# Substitutions in a minibinder against an Azospirillum response regulator

The target is a response regulator from Azospirillum, possibly a single domain of the full protein. The binder is a helical miniprotein of 88 residues.

Target sequence: MPIRVLIIEDEPLIVLDLKAILGELGCEVAAVAGTAEEALEAAGRERLDLILADIRLPGPMDGIDAVKAIQARARIPVLFVTGNWRELRDRGLPDAMAIGKPYLPSVLRQAIQTVMGQTVTGNGR

Starting binder: SKEKEELEKLVEKLLEAVGKYSDEITPEEFRKIVRFFDKEMEKTDDKEVQFKFQFIFATVAKGMMEGKSAEDVKKEANEKMKEMLKDL

Predicted structure:
């Protein structure tokens, strides 16, 4: 079964880029959430294997708040897209993986593969 | 260390690219920088170096897009590199 991903991101062009990279990796985008509230709703209705999260979101809760609330109910791997990785440690997510924006595409692909514990092989069927 | 040297070499190339622009980077110039460093990352086998360089790259790229001076961008890049090296 494909890896099911929640994208927490409010910028439409970034969402499109993330979808393209996830598609190349054989992942399924189960939901897209532009706010922390939408992310919590999606996590309540969807089986999820991975979260890609921006920290800065519109509204009263940010991406860290959303991820913490989701992870209180289910342990789901997370990749944050941020330049402020020290905030993750200070806010109780010391082991969370992060990369900065603007990202280099090959580094984002590598980060997703690392979080999932997978490598792409040229011999796969 | 090997990882420290590799990161320092990548940052040196990045700062050299920053020094070539006076005021404003054009979209074409920015895409060229992205393509160049994306190829450098494809050649880089060390994931720690890739991820640490990505944070430095993001700092520099944002500063260039915001119109910061080359001097300010270089200062911020060096500060970020110092931060990233603490974890190596």

The site comprises the target's loop from M97 to L104, the helix that follows it, and a neighbouring helix bearing W85 and R86. The starting binder meets it mainly through helices 2 and 3, with helix 4 at the edge. All structures and effects described here come from computation, and none has been measured experimentally.

Each mutant is built on the running best, initially the starting binder, and compared with it. Substitutions always refer to the binder.

## F55K/A58Y

F55K/A58Y is predicted to bind far more weakly. On helix 3, F55 covers target G83, W85 and A98 through G100, whereas lysine keeps only W85. Tyrosine replaces a small alanine lying against target G100 and K101 and extends to G83 and W85. Binder helix 4 loses its contacts with target W85 and R86, perhaps displaced by the new ring.

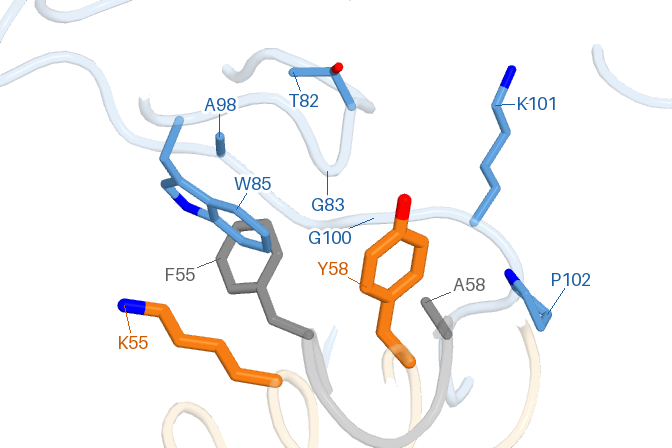
F55K and A58Y near target G83, W85, G100 and K101, with old side chains in gray, new ones in orange and target residues in blue. These views use one predicted model apiece and draw its polar contacts as dashes; some don't hold up in repeat predictions, and the text doesn't count them.

## F37H/E83T

With F37H/E83T, predicted affinity falls sharply. F37 on helix 2 normally rests against target L104, and E83 on helix 4 forms a salt bridge with target R86. The mutant cannot be placed reliably, so its contacts are unknown, though a more polar ring plausibly suits leucine less well.

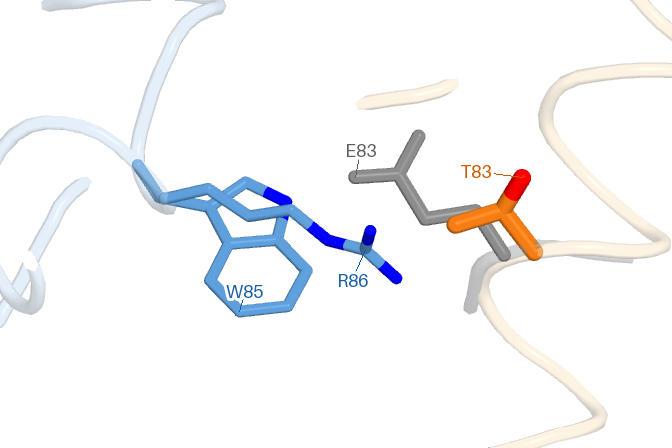
E83T beside target W85 and R86, overlaid on the earlier design's pose.

## D38G/F57Y

D38G/F57Y is predicted to diminish binding greatly, and no dependable complex emerges. D38 on helix 2 hydrogen bonds with the side chain and backbone of target S106, at the start of a helix, where a carboxylate is typically welcome. Glycine removes that group, while tyrosine adds a hydroxyl to a helix 3 ring touching target L104.

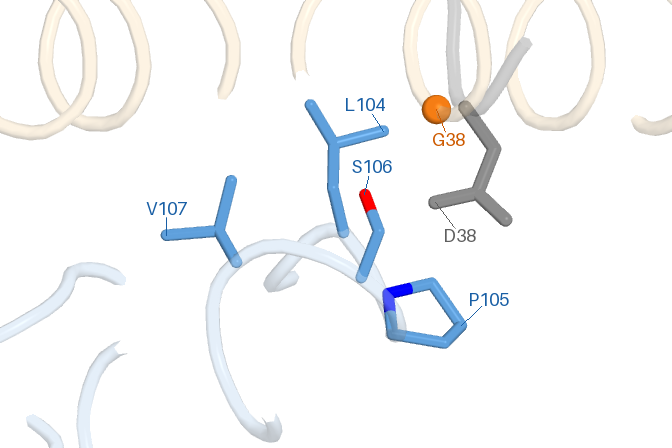
D38G with target L104, P105, S106 and V107.

## F51L/A61V

Predicted affinity drops steeply for F51L/A61V. F51 on helix 3 spans target M97, V107, Q110 and A111, but leucine only grazes I99 and V107. Valine keeps A61's contact with target P102, although its extra bulk could affect how the helix sits. The two effects cannot be separated.

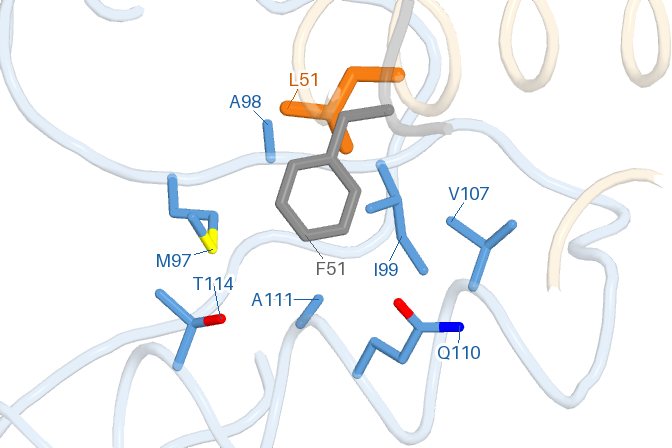
F51L among target M97, I99, V107, Q110 and A111.

## M41P/Q54Y/A58V

M41P/Q54Y/A58V is expected to bind much more weakly, with its position on the target unresolved. Q54 hydrogen bonds to the backbone of target G100, P102 and L104, a pattern tyrosine is unlikely to reproduce. Proline may also distort helix 2 where M41 touches target V107, and valine may crowd the target loop.

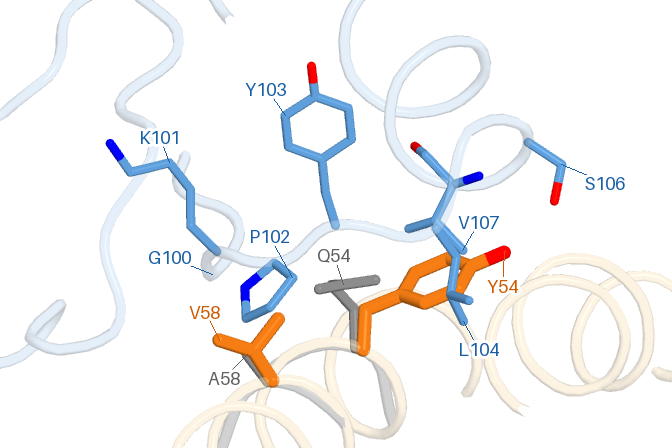
Q54Y and A58V along target G100 through L104, overlaid on the earlier design's pose.

## Q50I/E83W

Q50I/E83W leaves predicted affinity essentially unchanged. On helix 3, isoleucine firms up Q50's marginal contact with target V107. Tryptophan gives up the salt bridge to target R86 and instead lies against W85 and R86. Gains and losses may cancel, and neither substitution is kept.

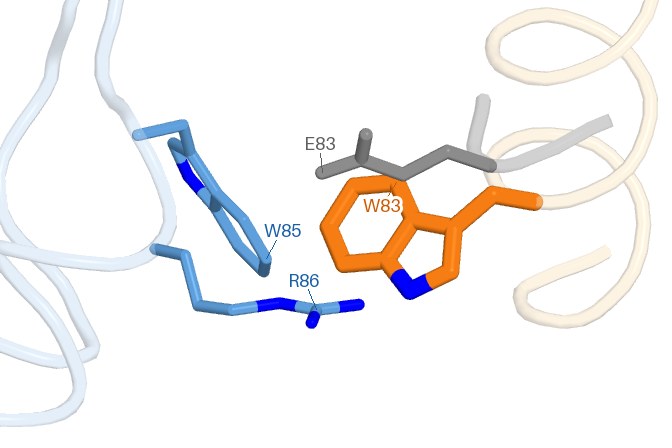
E83W next to target W85 and R86.

## D38Y/K47V/F51R

A large fall in predicted affinity follows D38Y/K47V/F51R, which yields no trustworthy binding geometry. Tyrosine replaces the carboxylate that engages target S106, and valine shortens the helix 3 residue touching target Q110. Arginine brings charge to the largely nonpolar patch around target M97 and V107. Any of these could contribute.

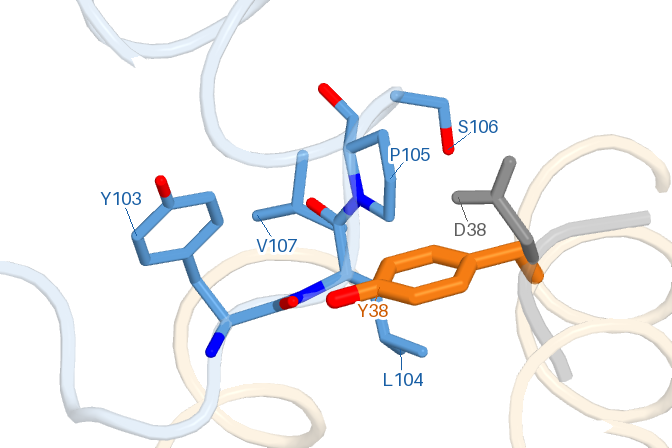
D38Y near target L104 through V107, overlaid on the earlier design's pose.

## V18A/V34F/T59E

V18A/V34F/T59E is predicted to bind more tightly and becomes the running best. V34 on helix 2 hardly reaches target L104, while phenylalanine lies across P102, Y103, L104 and P105. Positions 18 (helix 1) and 59 (helix 3) have no persistent target contact before or after. The added nonpolar coverage is the likeliest explanation, though V34F is not tested alone.

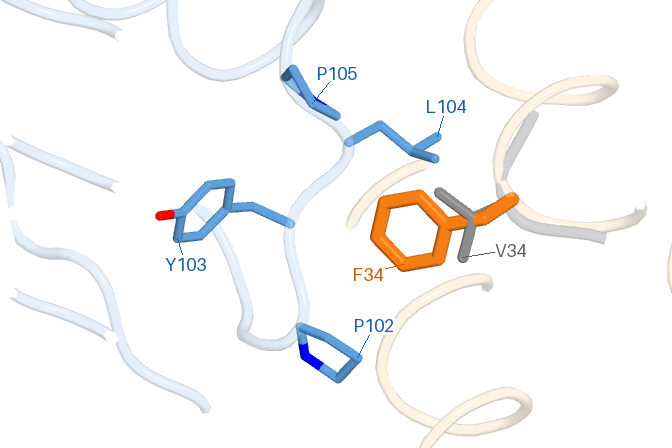
V34F with target P102, Y103, L104 and P105.

## K47I/F55K

Predicted affinity rises with K47I/F55K, and both substitutions are carried forward. Isoleucine maintains the contact with target Q110. K55 retains only target W85, and Q54 gains I99, while A58's loop contacts and the E83 salt bridge drop out of this model. These contacts do not readily explain the gain. F55K is evidently acceptable here, which casts suspicion on A58Y in the first mutant, although the backgrounds differ.

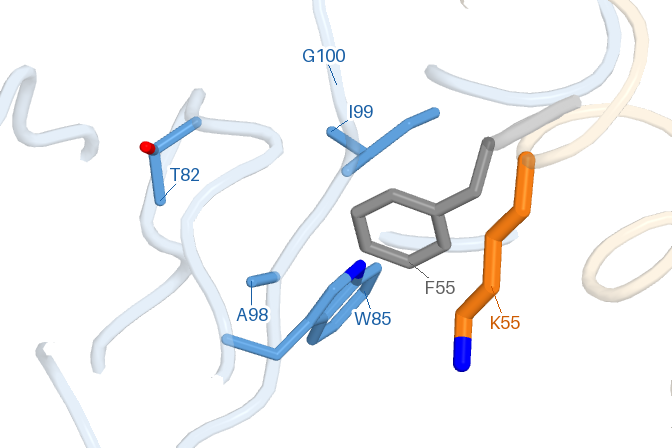
F55K near target W85, A98, I99 and G100.

## F34D/F57S

F34D/F57S is predicted to weaken binding severely. It removes two rings that contact target L104, with F34 also covering Y103 and P105. The resulting placement is too uncertain to interpret, but small polar side chains would be expected to cover this nonpolar stretch poorly.

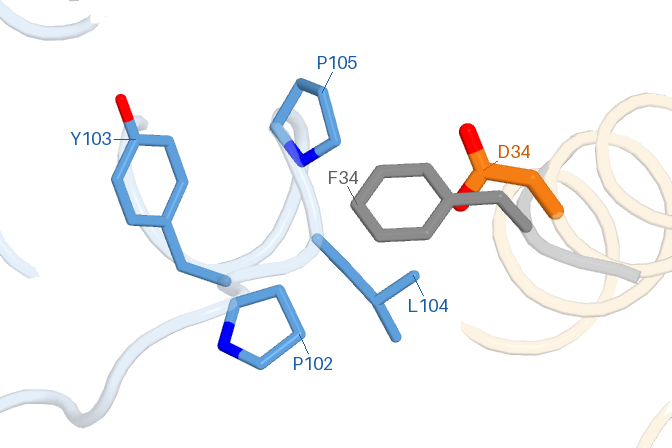
F34D by target P102 through P105, overlaid on the earlier design's pose.

## F34K/I47R

For F34K/I47R, predicted affinity is much lower, and the model settles on no reliable arrangement. Lysine replaces the ring over target Y103 through P105, and arginine replaces the isoleucine by target Q110. Together with F34D, this suggests that either charge is unwelcome at position 34, though both mutants carry a second substitution.

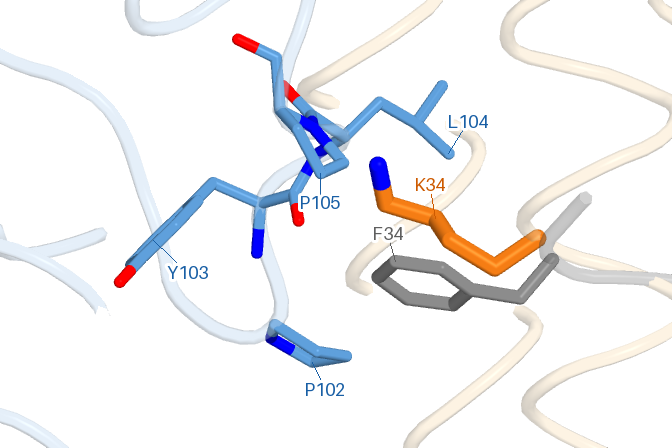
F34K by target P102 through P105, overlaid on the earlier design's pose.

## I47E/F51V

I47E/F51V is predicted to bind far more weakly. Glutamate keeps target Q110 and adds a hydrogen bond to T114. Valine, however, only brushes target I99, where F51 reaches M97, V107, Q110, A111 and T114. It is probably too short for this patch, and the new hydrogen bond does not compensate.

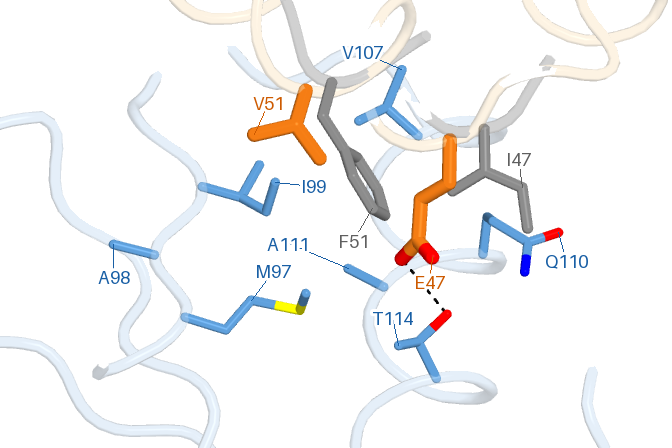
F51V and I47E facing target M97, I99, V107, Q110 and T114.

## F51L/K80L

F51L/K80L is predicted to boost binding, making it the running best. Leucine 51 gives up the ring's contacts with the target helix but settles against M97 and I99, while binder I47 and Q50 pick up target T114 and V107. On helix 4, K80 has no lasting contact, whereas leucine meets target W85, a good nonpolar partner. The contrast with F51L/A61V suggests that L51 depends on its surroundings.

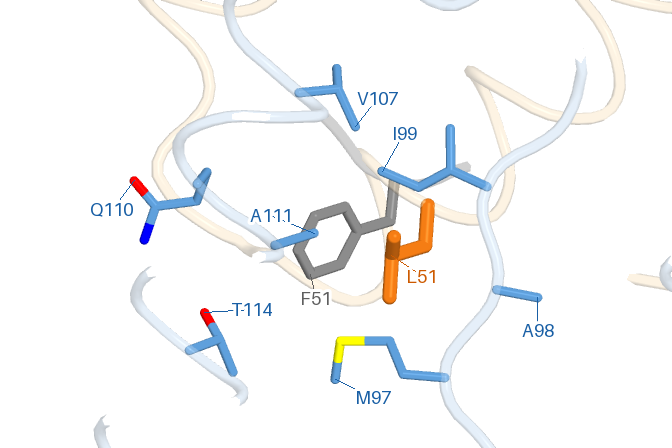
F51L with target M97, I99, V107, Q110, A111 and T114.

## A58H/K62E

Predicted affinity falls heavily with A58H/K62E. Histidine reaches target G83 and hydrogen bonds to the K101 backbone, but loses alanine's contact with G100. Binder K55 also loses a backbone hydrogen bond to target A98 that is present in the running best. Position 62 on helix 3 makes no steady contact either way. As with tyrosine and valine, the larger residue at 58 may fit poorly against the loop.

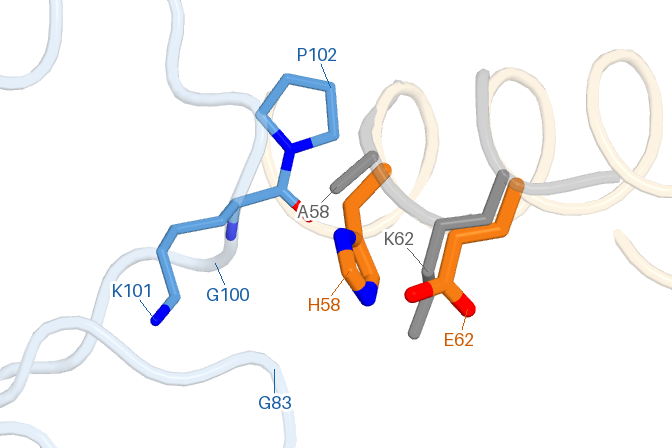
A58H and K62E near target G83, G100, K101 and P102.

## F37L/K62G

F37L/K62G is predicted to diminish binding. Leucine still touches target L104, and position 62 stays clear of the target, but K55's hydrogen bond to target A98 disappears. A smaller side chain over L104, or a helix loosened by glycine, could be responsible.

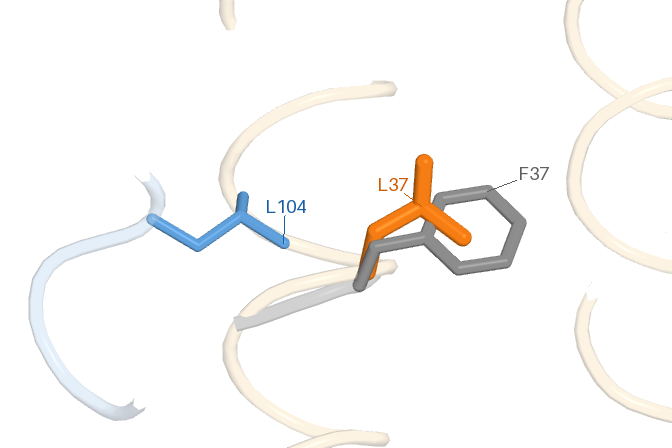
F37L beside target L104.

## D38G/E59K

D38G/E59K is predicted to bind much more weakly, and the binder adopts a different pose. G38 loses the hydrogen bonds to target S106 and only skims P102 through L104. In the running best, E59 has come to form a salt bridge with target R86, which lysine cannot make. Both polar interactions may help hold the binder's orientation.

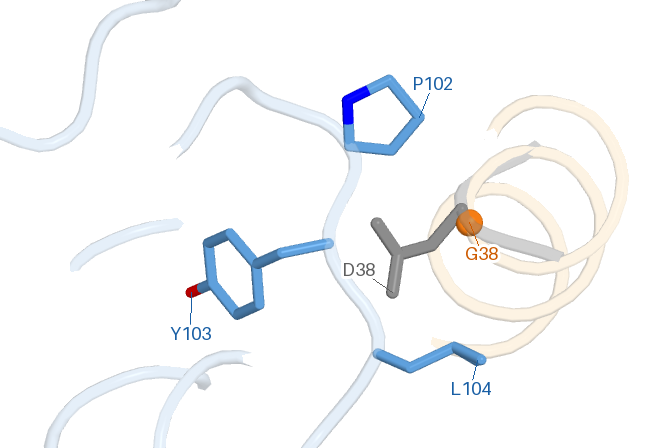
D38G with target P102, Y103 and L104, the old binder overlaid on the new pose.

## F34Y/K55R/D87G

With F34Y/K55R/D87G, predicted affinity falls. Tyrosine hydrogen bonds to the backbone of target Y103 and shifts from P102 toward P105. Arginine keeps target W85 but loses A98, and glycine removes a salt bridge between helix 4 and target R89. The lost interactions may outweigh the new bond, so the tyrosine cannot be judged alone.

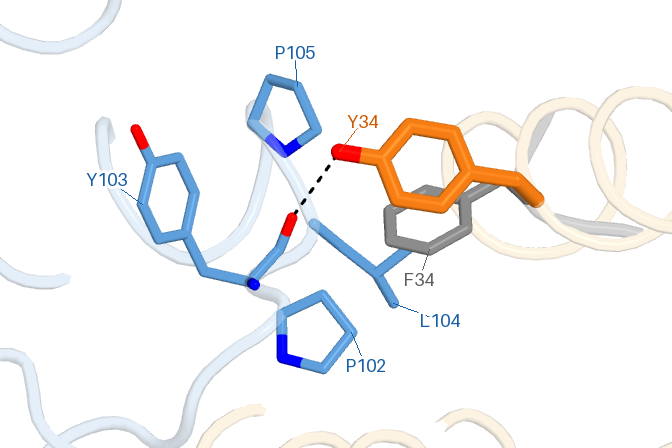
F34Y with target P102, Y103, L104 and P105.

## The final design

The overall best carries V18A/V34F/K47I/F51L/F55K/T59E/K80L. It is predicted to bind far more tightly than the starting binder, and its interface is modelled with confidence.

Final binder: SKEKEELEKLVEKLLEAAGKYSDEITPEEFRKIFRFFDKEMEKTDDIEVQLKFQKIFAEVAKGMMEGKSAEDVKKEANELMKEMLKDL

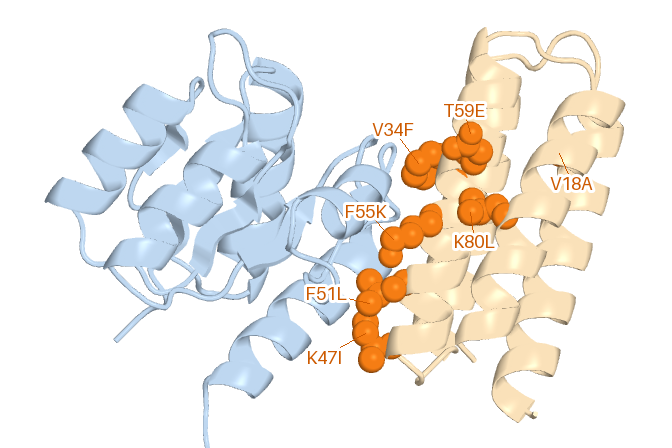
The final complex, with the target in pale blue, the binder in pale orange and side chains that differ from the start as orange spheres.

## What the predictions favor

Since substitutions always come in groups, these preferences are inferences. At the centre, the predictions favor aromatic cover for target L104 and its neighbours, supplied by binder F34, F37, F53 and F57. They also favor precise polar partners: binder D38 for target S106, and Q54 for the exposed loop backbone. Small residues appear to suit positions 58 and 61, close against target G100 through P102.

On one flank, position 51 seems to need a sizeable nonpolar side chain, phenylalanine or leucine depending on context, with M41 and I47 meeting the target helix nearby. On the other, binder K55, L80 and M84 surround target W85, while E59 and D87 pair with target R86 and R89.

The predictions argue against charge at 34, valine or arginine at 51, extra bulk at 58, replacing D38 or Q54, and proline or glycine within the contacting helices. An added hydrogen bond does not appear to make up for lost packing on this surface.